Student: The target is a DUF4369 domain-containing protein from Gammaproteobacteria. Its sequence, possibly just one domain, is: MRHFFIISILFITVTLQAQQGFSIKGNIQNIKPGTLVFLMNGSDGKTIATDTVKNGQFQLKGKVAEPDIFQVGFVGFKEAIDLFMENNAIVIDGDFNSLNNVTIKGSAIEQDYLD

The starting binder is a nanobody: EVQLVESGGGLVQTGGSLRLSCTASGSISSLSIVGWYRQVPGTQYELVAGIFNNGVIHYEDSVKGRFTISRDNAKNTLYLQMNSLKPEDTGMYYCAGWLVRRRSYSWGQGTQVTVSS

In silico complex, binder last:
Amino acid sequence: MRHFFIISILFITVTLQAQQGFSIKGNIQNIKPGTLVFLMNGSDGKTIATDTVKNGQFQLKGKVAEPDIFQVGFVGFKEAIDLFMENNAIVIDGDFNSLNNVTIKGSAIEQDYLD
Amino acid sequence: EVQLVESGGGLVQTGGSLRLSCTASGSISSLSIVGWYRQVPGTQYELVAGIFNNGVIHYEDSVKGRFTISRDNAKNTLYLQMNSLKPEDTGMYYCAGWLVRRRSYSWGQGTQVTVSS
Repeated sequence: MRHFFIISILFITVTLQAQQGFSIKGNIQNIKPGTLVFLMNGSDGKTIATDTVKNGQFQLKGKVAEPDIFQVGFVGFKEAIDLFMENNAIVIDGDFNSLNNVTIKGSAIEQDYLD
Repeated sequence: EVQLVESGGGLVQTGGSLRLSCTASGSISSLSIVGWYRQVPGTQYELVAGIFNNGVIHYEDSVKGRFTISRDNAKNTLYLQMNSLKPEDTGMYYCAGWLVRRRSYSWGQGTQVTVSS
């Protein structure tokens, strides 16, 4: 009568959406190929991810324990992108000559924070 | 608040070795990335080798297999062991690192490396 809850337990496999980490895809004009980019926690300075820019593009992946302020930095350059983020997909578009005017998508909290 | 002082540069023949040292006035581990940069006259600074505070190390392609970066946190010192030196390695070498709280780089004064043929 009720002993076929085995099918109902297949809903637990739906929680296979066990959460992904973050992904940050950057598309930055006027940046030199080979520039080393890094993501760090803005509070303690711990490096979370790194990548090398190719064709104006980079990708940073990993996991964060909780939403927080992070910095996307570029080795040898003084400017960094401030980013309030969590474990979700984020896209950054901009120009290396104006890193304080980048467009950040995928973070509703970040949009409110910057504006 | 972190001051960096380089030493160990000099004149060396092709194929020779040098070891550069960079001593920090504060905790060198407080730099999110610390590394060696070089400038050949008339060019911009190039990262030679860097070490992030999570332990990730990066080398410029032209020095891979010849140079080794290391860090001694107890001595607040960054090292660059340079082996199999070539005339193209000639330049002013700077120790530098990113200070998260200041959102800026701290730079040393540089040490000259000259590789003669």

Where does it sit?

Tutor: On target strands carrying L36, F38, M40, Q71 and D82, and on the loops around G42 to T47 and V75 to K78. Numbering is sequential along each chain, without an antibody scheme. All structures and binding outcomes here are computer predictions, not measurements. Each mutant is compared with the parent, the best design so far.

Student: What does Y105→M in the binder's CDR3 do?

Tutor: It is predicted to be neutral, and the parent stays. Y105 lies against target V75, G76 and F77 and hydrogen-bonds to the G76 backbone, whereas methionine only grazes G76. The contacts don't explain why that loss costs so little.

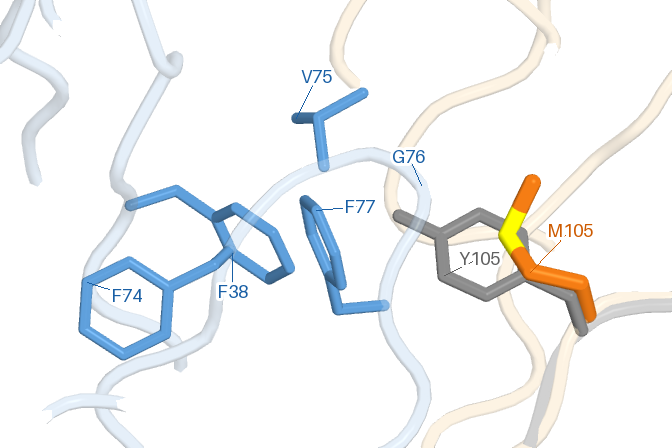
Y105→M near target V75, G76 and F77, with the old side chain gray, the new one orange and target residues blue. Dashes in these pictures mark polar contacts in a single prediction; only those that persist from model to model count as bonds in the text.

Student: And N53→E, in CDR2?

Tutor: This is predicted to weaken binding, so it is dropped. N53 hydrogen-bonds to target T47 and to the backbone at G45 and T47. Glutamate rests against K46, but of those bonds it keeps only the one to the T47 backbone. Its longer side chain, which cannot donate hydrogen bonds, probably suits this loop less well.

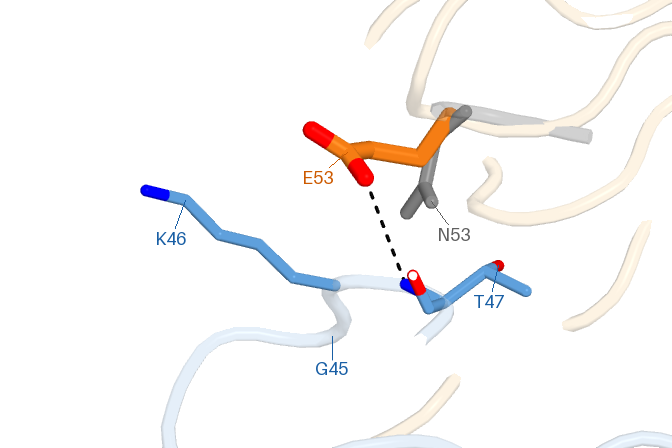
N53→E beside target G45, K46 and T47.

Student: What about F52→H/W98→N, in CDR2 and CDR3?

Tutor: The pair is predicted to be severely damaging, and neither is kept. In the parent, F52 covers target L36, F38, T47, T50 and V75, while W98 covers F38, M40, K78 and A80. The mutant has no reliable modelled pose. Smaller, more polar residues plausibly leave this largely hydrophobic patch poorly covered, but the blame can't be assigned to either one.

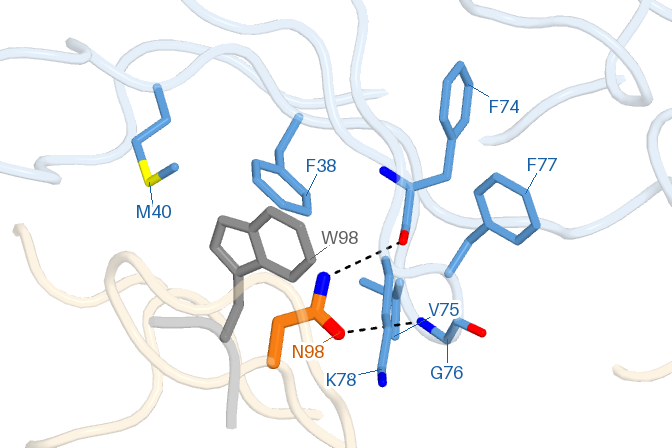
W98→N with target F38, M40 and the stretch from F74 to K78.

Student: How does N54→S in CDR2 fare?

Tutor: It is predicted to be highly deleterious, so asparagine stays. N54 leans on target T47, and with serine the binder cannot be placed with confidence. That modest contact hardly explains so large an effect; perhaps asparagine also helps shape the CDR2 turn.

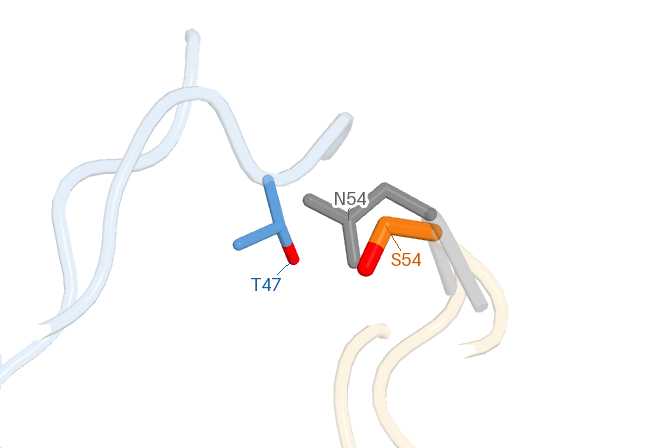
N54→S next to target T47.

Student: What happens with V100→S in CDR3?

Tutor: Binding is predicted to strengthen, and this mutant becomes the parent. Valine sits against target M40, G42 and G45. Serine hydrogen-bonds to the N41 and G42 backbone, and engages Q71 through both its side chain and its backbone. Binder S32 also gains a bond to the target's G45 backbone. A small hydroxyl side chain seems to use polar groups that valine can only cover.

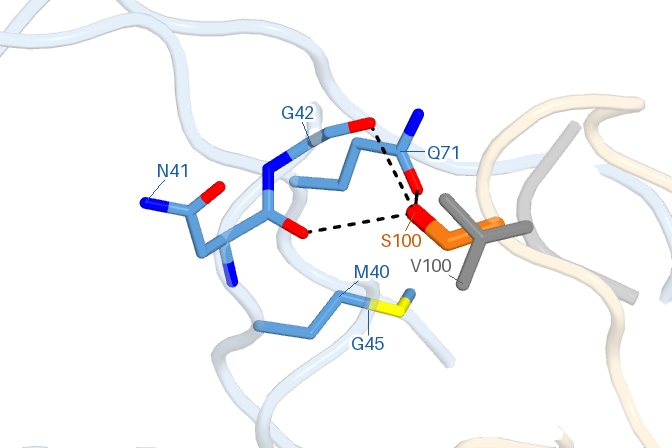
V100→S among target M40, N41, G42, G45 and Q71.

Student: And Y105→I on that parent?

Tutor: It is predicted to be damaging and isn't carried forward. Isoleucine still touches target G76, F77 and K78, but cannot make tyrosine's bond to the G76 backbone. Farther away, binder S32 loses its bonds to target G45 and T47, so the cost may involve a wider shift of the interface.

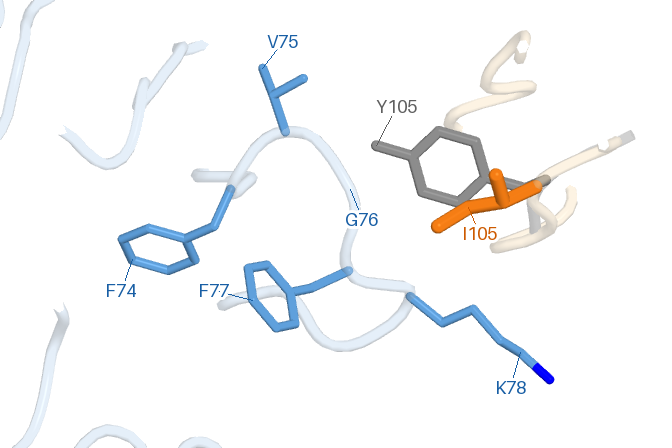
Y105→I against target G76, F77 and K78.

Student: What about Y105→F?

Tutor: This one is predicted to weaken binding greatly, and tyrosine stays. Phenylalanine contacts target V75 and G76, giving up F77, K78 and the hydrogen bond. The hydroxyl may hold the ring in place, though methionine was tolerated without one in the starting design, so it can't be a strict requirement.

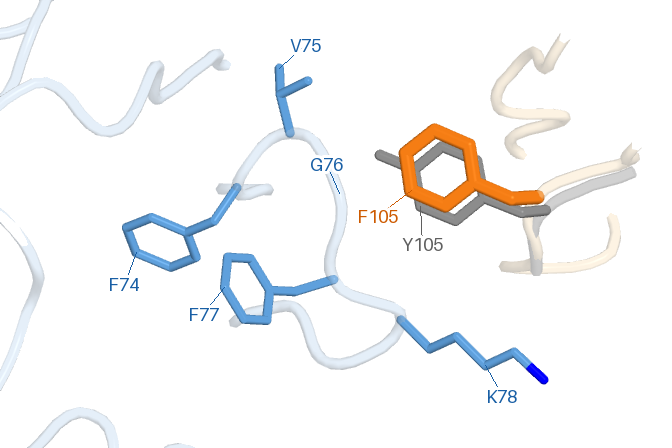
Y105→F by the target stretch from F74 to K78.

Student: What does W98→E do in CDR3?

Tutor: The mutation is predicted to be deleterious, so the parent is unchanged. Tryptophan spreads over target F38, M40 and their surroundings, whereas glutamate merely brushes F38 and F77. Binder R103 picks up bonds to the target backbone at F77 and K78, but these apparently can't make up for replacing a broad ring with a charge on a greasy surface.

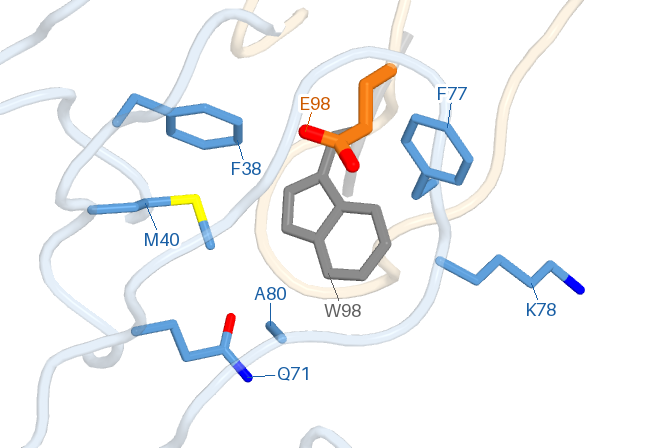
W98→E with target F38, M40, F77 and K78.

Student: And V56→I, in CDR2?

Tutor: It is predicted to weaken binding, and valine is retained. Both side chains make only glancing contact with target T50. The extra carbon gains nothing visible, and the contacts don't explain the decline.

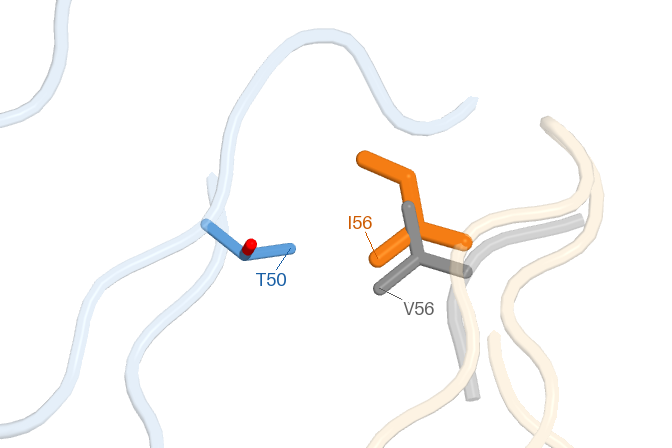
V56→I near target T50.

Student: How about N53→V?

Tutor: It is predicted to be very damaging and is discarded. No dependable pose emerges, so there are no new contacts to inspect. Valine's branched, nonpolar side chain cannot reproduce asparagine's hydrogen bonds to target G45 and T47, which is a likely cause.

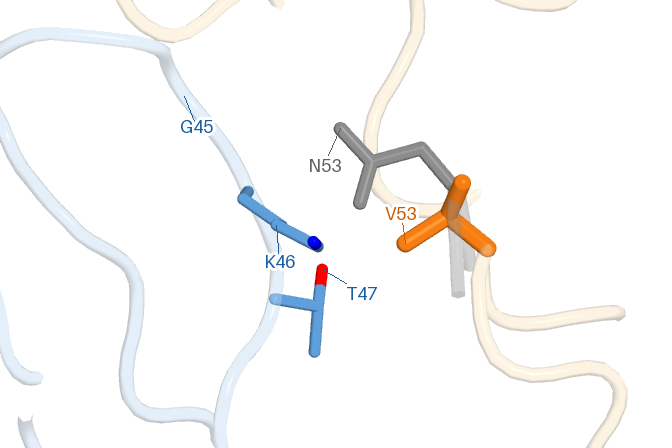
N53→V alongside target G45, K46 and T47.

Student: And N53→S?

Tutor: Serine is predicted to be advantageous, giving a new parent. It keeps asparagine's bonds to target T47 and the G45 and T47 backbone. Binder S32 gains contact with target M40, while binder S100 loses its side-chain bond to Q71. Taken with glutamate and valine, this suggests that the position favors a compact hydrogen-bond donor.

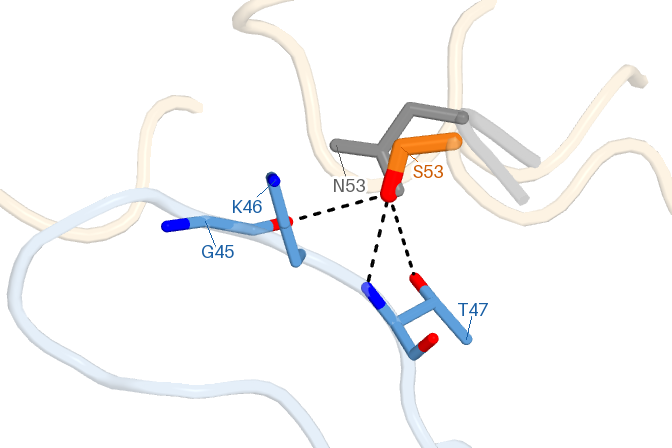
N53→S facing target G45, K46 and T47.

Student: What does S32→T do in CDR1?

Tutor: It is predicted to be strongly deleterious, so serine stays. Threonine preserves serine's contacts with target F38 and M40 and its bonds to G45 and T47, and adds packing against G45. However, binder W98 loses touch with target F38 and A80, along with a hydrogen bond it makes to Q71 in this parent. The added methyl may disturb how the tryptophan is seated.

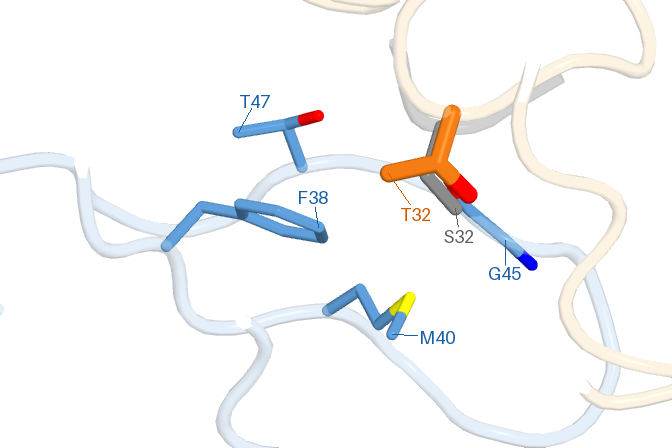
S32→T among target F38, M40, G45 and T47.

Student: What about L31→F/S100→T, in CDR1 and CDR3?

Tutor: Together they are predicted to be beneficial, and both enter the parent. Neither residue at binder position 31 makes steady contact with the target. At 100, threonine gives up serine's bonds to the target's G42 and G45 backbone, but nestles against M40, G42, G45 and Q71 and keeps the backbone bond to Q71. Snugger packing could help, as could an indirect effect of F31; this mutant can't separate them.

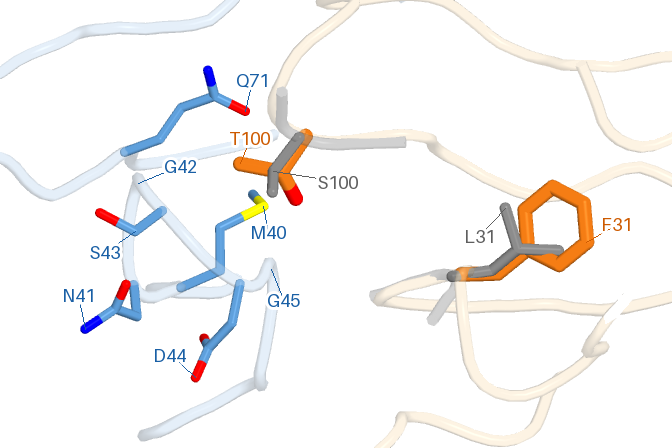
S100→T, from L31→F/S100→T, with target M40, G42, G45 and Q71.

Student: How does Y105→F fare on this parent?

Tutor: Again it is predicted to be highly damaging, and it is left out. Phenylalanine touches only target G76, losing tyrosine's backbone bond there and its contact with F77. In both backgrounds, the ring alone seems a poor substitute.

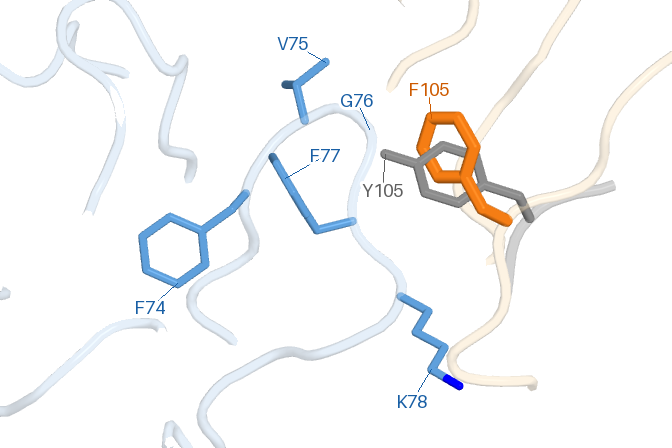
Y105→F near target G76 and F77.

Student: And Y105→L?

Tutor: Binding is predicted to weaken sharply, so Y105 remains. Leucine likewise reaches only target G76, and binder W98 and T100 both lose their bonds to target Q71. The change seems to spread through CDR3. Methionine's flexibility or its different parent might account for its milder result, but the contacts don't settle that.

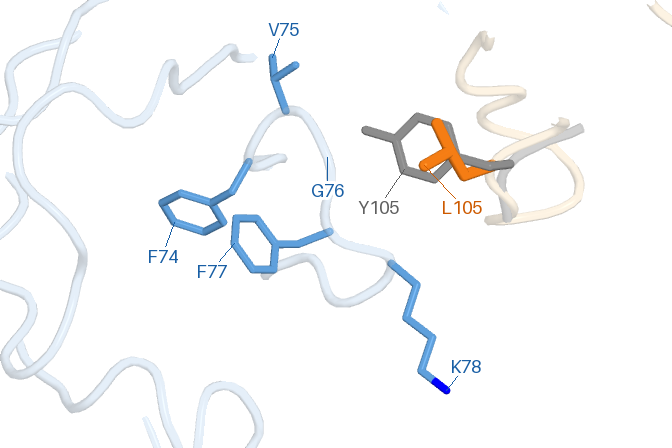
Y105→L beside target G76 and F77.

Student: What does S32→T do now that F31 and T100 are present?

Tutor: It is still predicted to be severely deleterious and isn't adopted. Serine here touches target M40 and bonds through its backbone to T47; threonine adds contacts with F38 and G45, including a hydrogen bond to the latter. Yet binder W98 and T100 lose their bonds to target Q71. As before, local gains appear to come at CDR3's expense.

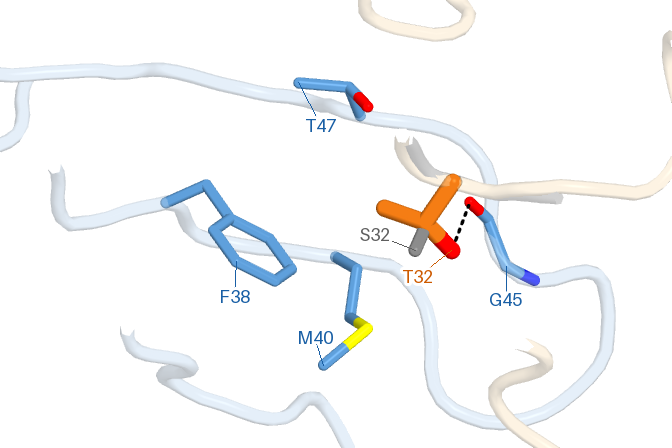
S32→T with target F38, M40, G45 and T47.

Student: And T100→I?

Tutor: That is predicted to weaken binding greatly, so threonine stays. Isoleucine lies against target D44 and G45, abandoning M40, G42 and Q71, while binder W98 loses target F38 and Q71. Since valine, serine and threonine all reach M40 or its neighbours, isoleucine is probably too bulky for the recess.

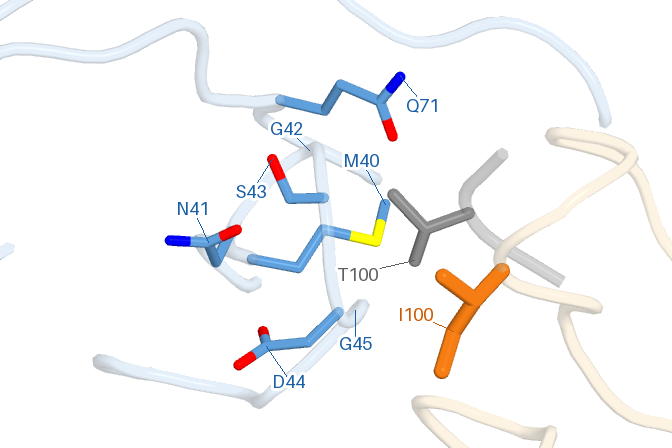
T100→I near target M40, G42, D44, G45 and Q71.

Student: Which design is best overall?

Tutor: The one carrying L31→F/N53→S/V100→T. It is predicted to bind far better than the start, with a confidently modelled interface. Its sequence is: EVQLVESGGGLVQTGGSLRLSCTASGSISSFSIVGWYRQVPGTQYELVAGIFSNGVIHYEDSVKGRFTISRDNAKNTLYLQMNSLKPEDTGMYYCAGWLTRRRSYSWGQGTQVTVSS

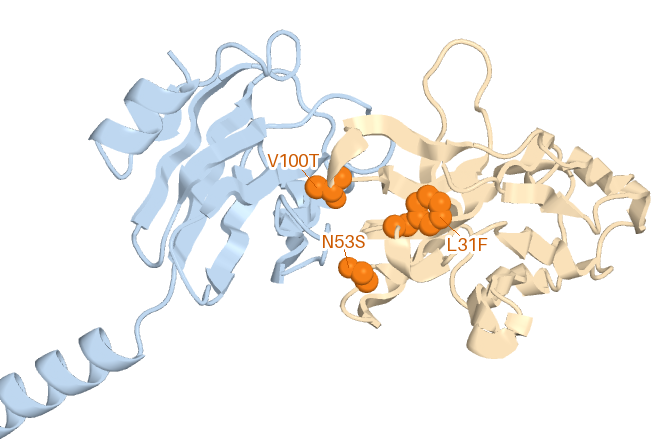
The final complex, with the target pale blue, the binder pale orange and side chains that differ from the start as orange spheres.

Student: So what does this target want from a binder?

Tutor: The predictions favor broad hydrophobic cover over target F38, M40 and V75, supplied by binder F52 and W98 with help from I33. Beside the target loop from G42 to T47, they favor small polar residues: serine at binder positions 32 and 53, and serine or threonine at 100, with threonine seen only alongside F31. Binder N54 and V56 are best left alone, and tyrosine is the safest choice at 105, against target G76 and F77.

The model also has binder Y37 and L47 on target V75, H58 on target L36, and R103 in a salt bridge with target D82, though no mutant tests these.

Avoid glutamate at binder positions 53 and 98, valine at 53, extra bulk at 32, isoleucine at 100, and phenylalanine, leucine or isoleucine at 105. Be wary of added contacts that unseat CDR3 from target Q71, because that loss accompanies several of the large predicted declines.